User: The target is UPF0235 protein C3F15_03840 from Acidobacteriota.

Target sequence: MAVADGVQLQLRVKPGGRADRLVGPHDGALKLEVRAAPERGRANEAVIRLLAGVLGVGRSQVAVIAGTTGRDKVVSVSGLSAVDVARRLEAEGIPAAARG

Starting minibinder: HVTLEELNEAANKLLSEGLSGEEAINAFFEVFEEALLEATQQGIQSVDEAFEIYQQFMDEQAQRLGEEEFEKIFDKLSDDFWDEYYERLEASQ

Predicted starting complex, target first:
């Protein structure tokens, strides 16, 4: 496992949803919904795109670092502090408890 | 295995029958699982087409049931489906 610079987020991902969106806290993780299929990295790509947009960073600053083939994933975000990430998630309606 | 044409026909049939929303969604997931596995072997464009049929079916169910009831049913059934599908996809790749 590579050691990531930046903030790590624990995620629970639902593919095949009706929209790409942040859902909220789920058992210590941040639940996301994406429309994409799980095949060929489509869901992971959608997760990266969604988080980069929400956090205002480039897609190269967001990487899936664990759980690439599963629903429970870890993402690294470079270029922001943990406080900045929390603040931007709160601006999207995600309470501080979802930072897990 | 299930073709995209057969998936579309099954979706339309399930929408025309007098099944409850939960029964229809569950039956659709069973057909969809086989169709999506087959589409994966055919290529990413076939996967995208299967997903279009899936999304259209679920949008129609949401309209019929209302968002609140649909979300309760879909949340439960889709979580179980994707857990099983991820396991099958991993085993078949």
């Amino acid at each position: 496992m590579a050691v990531a610079d930046g903030v790590q987020l624990q995620l629970r991902v639902k593919p095949g949803g009706r929209a790409d969106r942040l859902v909220g806290p789920h058992d210590g993780a941040l639940k996301l919904e994406v429309r994409a299929a799980p095949e060929r990295g489509r869901a992971n790509e959608a997760v990266i795109r969604l988080l980069a947009g929400v956090l205002g960073v480039g897609r190269s600053q967001v990487a899936v670092i664990a759980g690439t083939t599963g629903r429970d994933k870890v993402v690294s975000v470079s270029g922001l502090s943990a406080v900045d990430v929390a603040r931007r998630l709160e601006a999207e309606g995600i309470p501080a408890a979802a930072r897990g | 295995h299930v073709t995209l044409e057969e998936l579309n026909e099954a979706a339309n049939k399930l929408l025309s029958e007098g099944l409850s929303g939960e029964e229809a969604i569950n039956a659709f997931f069973e057909v969809f699982e086989e169709a999506l596995l087959e589409a994966t072997q055919q290529g990413i464009q076939s996967v995208d087409e299967a997903f279009e049929i899936y999304q259209q079916f679920m949008d129609e169910q949401a309209q019929r049931l209302g968002e609140e009831e649909f979300e309760k049913i879909f949340d439960k059934l889709s979580d179980d489906f994707w857990d099983e599908y991820y396991e099958r996809l991993e085993a078949s790749q």

All structures and binding effects here are computed predictions, not measurements.

Is the binder mutation D48E predicted to be deleterious to binding?

Reply: No, it is predicted to be neutral, so the starting design remains the reference. Either acid at this helix 3 position forms a salt bridge with target R42. Binder T40 loses its contacts with target E39, at no evident cost.

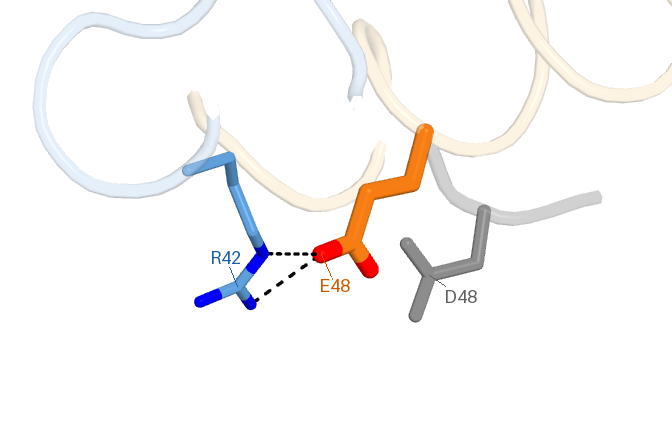
D48E beside target R42, with the old side chain gray, the new one orange and target residues blue. These views use one predicted model apiece and draw its polar contacts as dashes; a bond that most other predictions lack is treated as absent in the text.

User: True or false: with I44Y, predicted binding falls below that of the reference.

Reply: False; it is expected to bind about as well, and the reference stays. Isoleucine on helix 3 rests against target R40 and R42, while tyrosine lies against target E39, apparently an even trade.

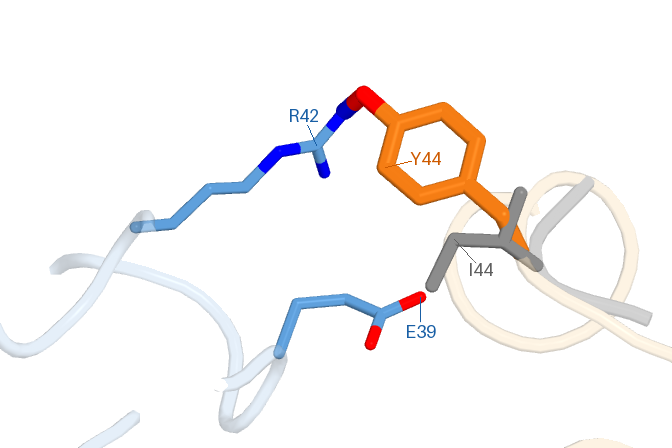
I44Y with target E39 and R42, the old binder overlaid on the new pose.

User: Rate D59T: helps, hurts, or neutral?

Reply: Neutral in the prediction, so it is not kept. The helix 3 aspartate pairs with target R18, whereas threonine makes no lasting contact. That salt bridge seems dispensable.

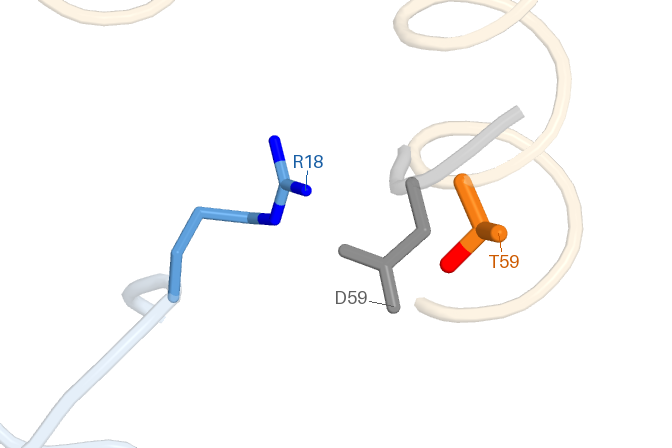
D59T with target R18.

User: Claim: the F70M mutant and the reference bind about equally. True or false?

Reply: False; the mutant is predicted to bind better and becomes the reference. Both side chains sit against target R18 from helix 4, and binder D79 now also presses against target K14. Flexible methionine may let the helix settle more comfortably than the rigid ring does, though the contacts offer no clear explanation.

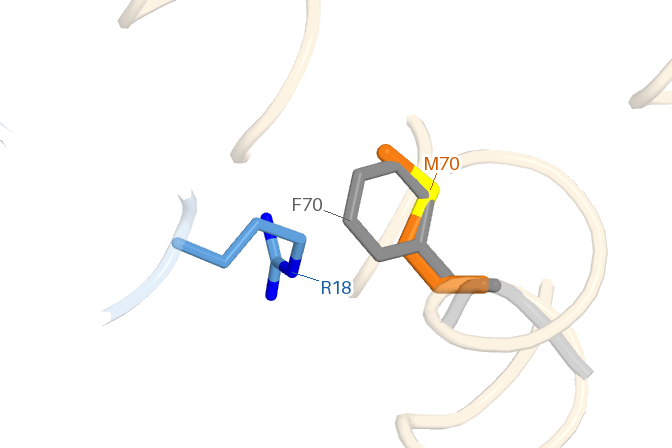
F70M with target R18, the old binder overlaid on the new pose.

User: Say whether M58K hurts or helps binding.

Reply: It hurts predicted binding, so M58 stays. This helix 3 methionine only grazes target R18. Lysine hydrogen-bonds to the backbone of target G16, but binder Y54 loses its own bond to that backbone, and binder F74 comes away from target G17. The lysine may disrupt a good fit while bringing positive charge near a basic loop.

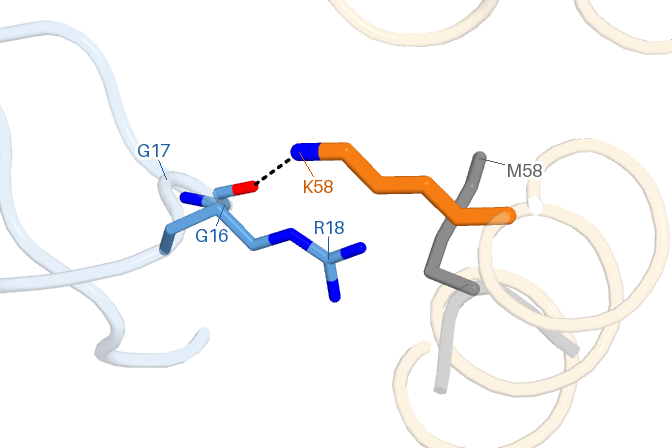
M58K with target G16, G17 and R18.

User: Is F51Q deleterious to binding?

Reply: Yes, it is predicted to be deleterious and is dropped. From helix 3, phenylalanine covers target G16, A36, A37 and P38. Glutamine keeps only the A37 contact and adds a hydrogen bond to the backbone of target R35. That bond probably cannot replace a broad ring lying over small, nonpolar residues.

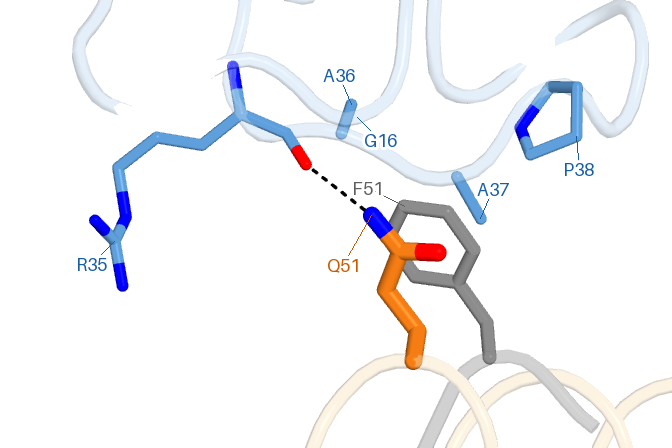
F51Q with target G16, R35, A36, A37 and P38.

User: True or false: with I44M, the binder no longer binds as well as the reference.

Reply: False; modelled binding is about the same, and I44 stays. Methionine retains isoleucine's contacts with target E39 and R42 and adds target R40, while binder T40 and V47 reach E39. Extra contacts here do not translate into a gain.

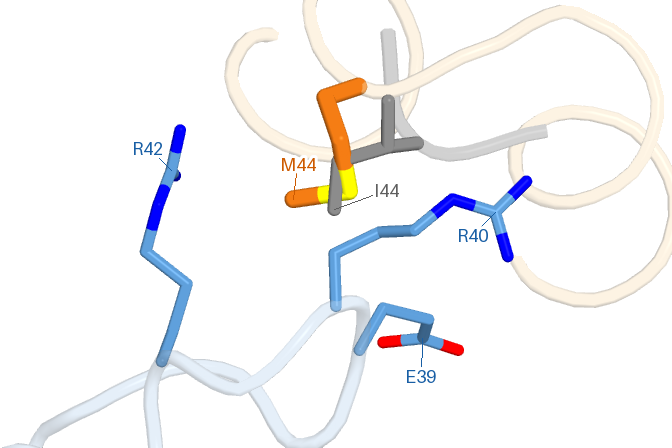
I44M with target E39, R40 and R42.

User: How does F74E rate: helpful, harmful, or neutral?

Reply: Harmful to predicted binding, so the reference stands. The helix 4 ring lies against target G17 and R18. Glutamate forms a salt bridge with R18 instead, but binder D79 and W82 lose contacts with target K14, including D79's salt bridge. The ring likely helps seat this stretch of helix.

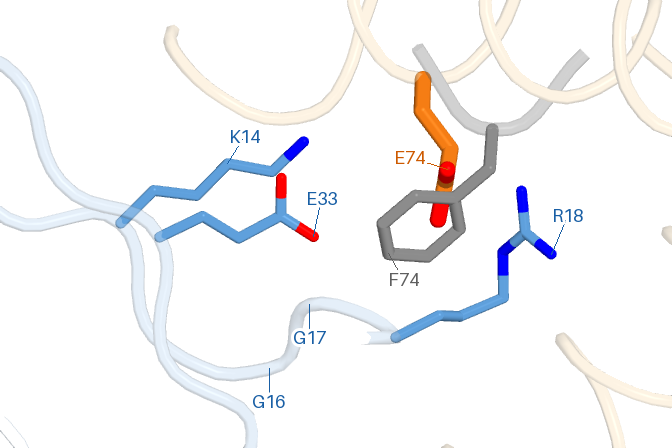
F74E with target K14, G16, G17, R18 and E33.

User: Claim: the M70R mutant and the reference bind about equally. True or false?

Reply: True, about equally by prediction, and M70 is retained. Arginine only brushes target R18, which methionine leans against, while binder F74 and S78 gain packing on target G16 and K14, respectively. The earlier benefit at position 70 may therefore owe more to replacing the ring with a flexible chain than to touching R18.

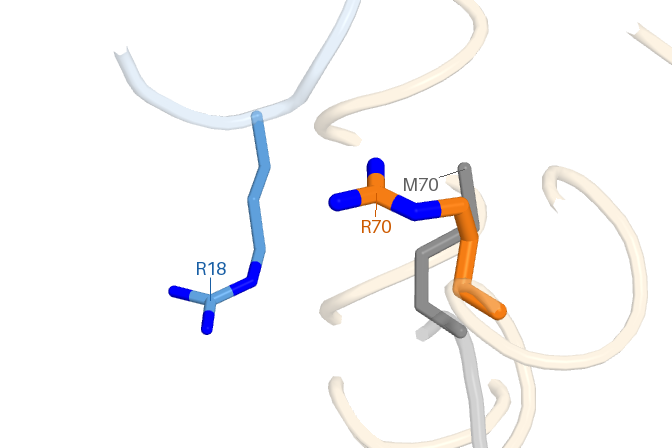
M70R with target R18.

User: Say whether E87D hurts or helps.

Reply: It helps predicted binding and joins F70M in the reference. Glutamate at this helix 4 position has no stable target partner. The shorter aspartate forms a salt bridge with target R71, and binder E90 gains one too. Since the charge is unchanged, better placement of the carboxylate is the likely cause.

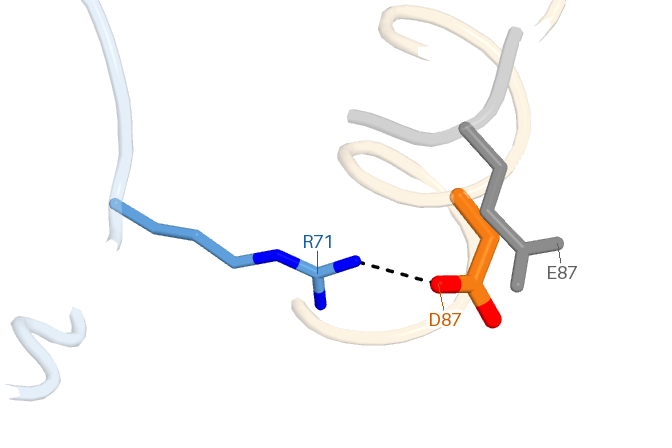
E87D with target R71.

User: Is D87W deleterious to binding?

Reply: Yes, computed binding weakens, so D87 stays. Tryptophan makes no consistent target contact, and the salt bridges from binder positions 87 and 90 to target R71 both disappear. This suggests that the site rewards charge pairing over bulk.

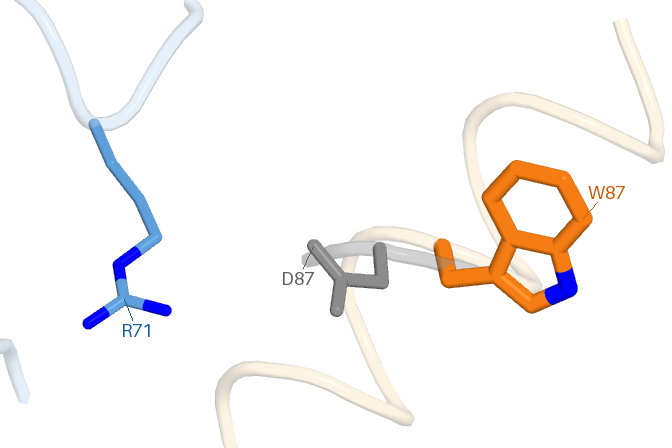
D87W with target R71.

User: True or false: the E67G mutant binds less well than the reference.

Reply: False; it is predicted to bind just as well, and the reference is unchanged. Glycine removes a helix 4 salt bridge to target R18, and binder M70 also loses its packing there. As with D59T, an individual charge pair with this loop arginine appears expendable.

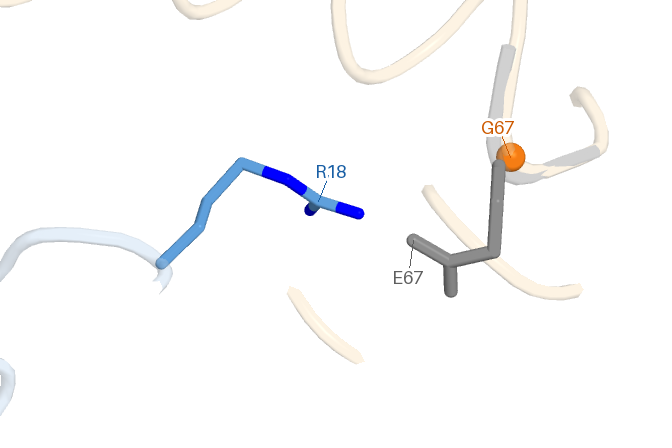
E67G with target R18.

User: Rate D83E: helps, hurts, or neutral?

Reply: It hurts in the prediction and is discarded. The helix 4 aspartate bridges target R12 and R71, whereas glutamate scarcely meets either, and binder E90 loses its bridge to R71. One extra methylene probably moves the charge out of the spot where it can engage both arginines.

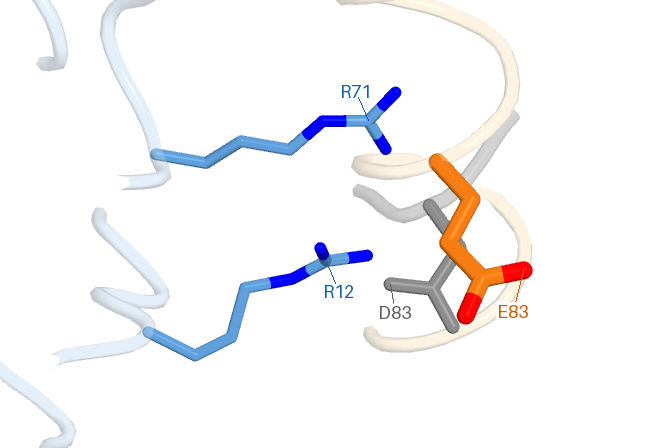
D83E with target R12 and R71.

User: Claim: the D48Y mutant matches the reference in binding. True or false?

Reply: False; it is expected to bind better, and the reference becomes D48Y/F70M/E87D. Tyrosine gives up the salt bridge to target R42 but spreads across target A37, E39 and R42 and hydrogen-bonds to E39. Given that D48E is neutral, a ring with a polar tip seems to suit this patch better than an acid of either length.

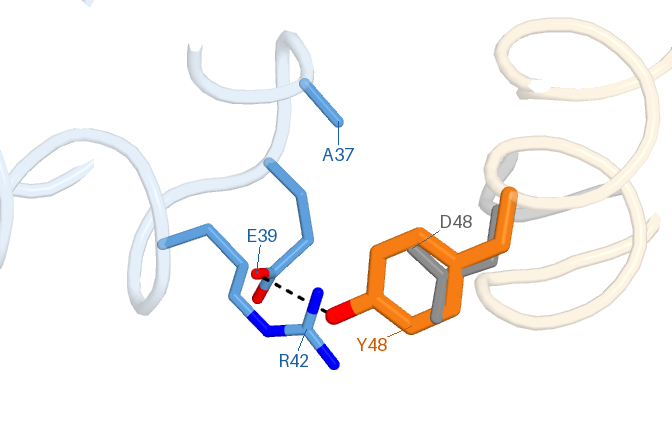
D48Y with target A37, E39 and R42.

User: Say whether Y86D hurts or helps binding.

Reply: It hurts predicted binding severely, so Y86 stays. The helix 4 tyrosine nestles against target P15 and R71. Aspartate swaps that for salt bridges with target R12 and R71. Farther away, binder L36 and V47 lose contact with target P38, and binder Y48 with target A37. The ring may hold the whole binder in position in a way the new charge pairs cannot.

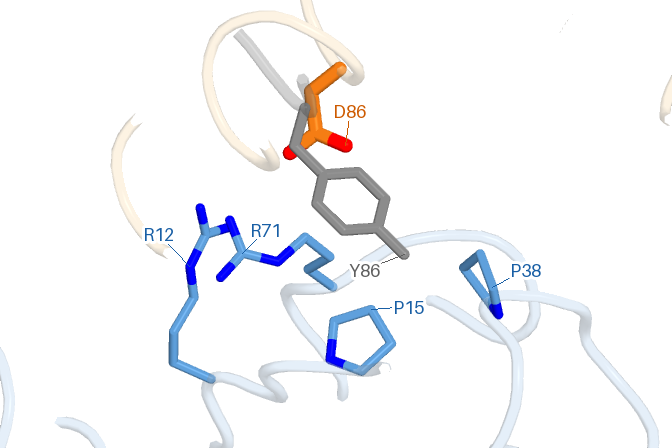
Y86D with target R12, P15, P38 and R71.

User: With D48Y now in the reference, is D87W deleterious?

Reply: Yes, it is again predicted to be deleterious and is not adopted. Tryptophan finds no steady partner, and target R71 loses its bridges to binder positions 87 and 90. The added packing at Y48 apparently does not make those pairs redundant.

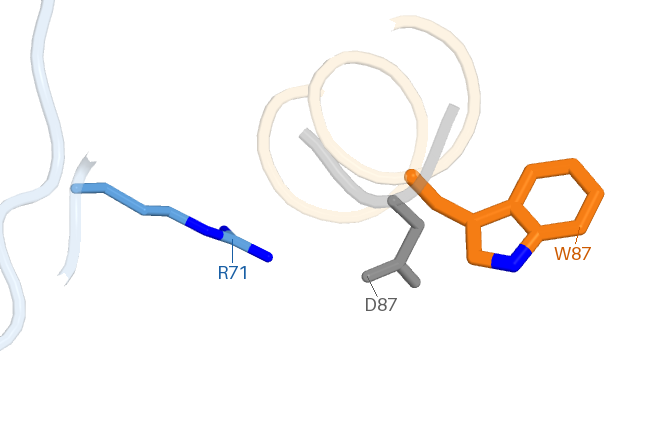
D87W with target R71.

User: Which design is best overall?

Reply: D48Y/F70M/E87D, which is predicted to bind far better than the starting design and has a confidently modelled interface.

Its sequence is: HVTLEELNEAANKLLSEGLSGEEAINAFFEVFEEALLEATQQGIQSVYEAFEIYQQFMDEQAQRLGEEEMEKIFDKLSDDFWDEYYDRLEASQ

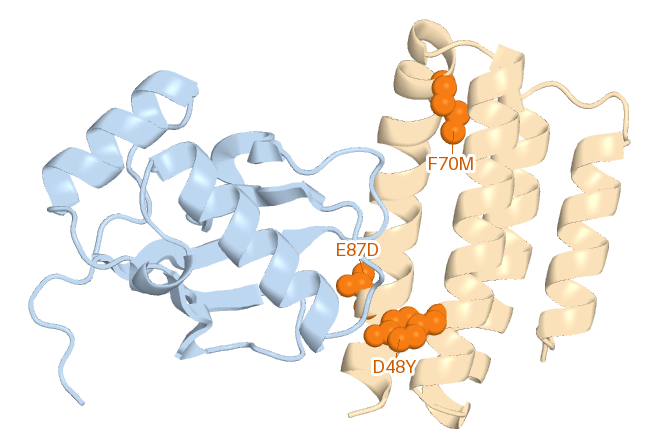
The final complex, with the target pale blue, the binder pale orange and the D48Y/F70M/E87D side chains as orange spheres.

User: What does this target want from a binder?

Reply: The predictions favor aromatic side chains over the target's loops: binder F51 on G16 and A36 to P38, F74 on G17 and R18, Y86 on P15 and R71, and Y48 across A37, E39 and neighboring R42. Binder Y54 and W82 add packing and hydrogen bonds to the backbones of target G16 and P15, respectively, though no mutant tests them directly.

They also favor precisely placed acids. Aspartate does better than glutamate at binder position 83, facing target R12 and R71, and at 87, which shares R71 with binder E90. Binder D79 pairs with target K14 and K31. At binder position 70, flexible methionine is preferred to phenylalanine, with arginine doing about as well as methionine. Positions 44, 59 and 67 tolerate the substitutions tried.

The predictions disfavor lysine at binder position 58, a longer acid at 83 and tryptophan at 87. Although the target surface is rich in positive charge, they also argue against trading the binder's rings at 51, 74 and especially 86 for a hydrogen bond or salt bridges.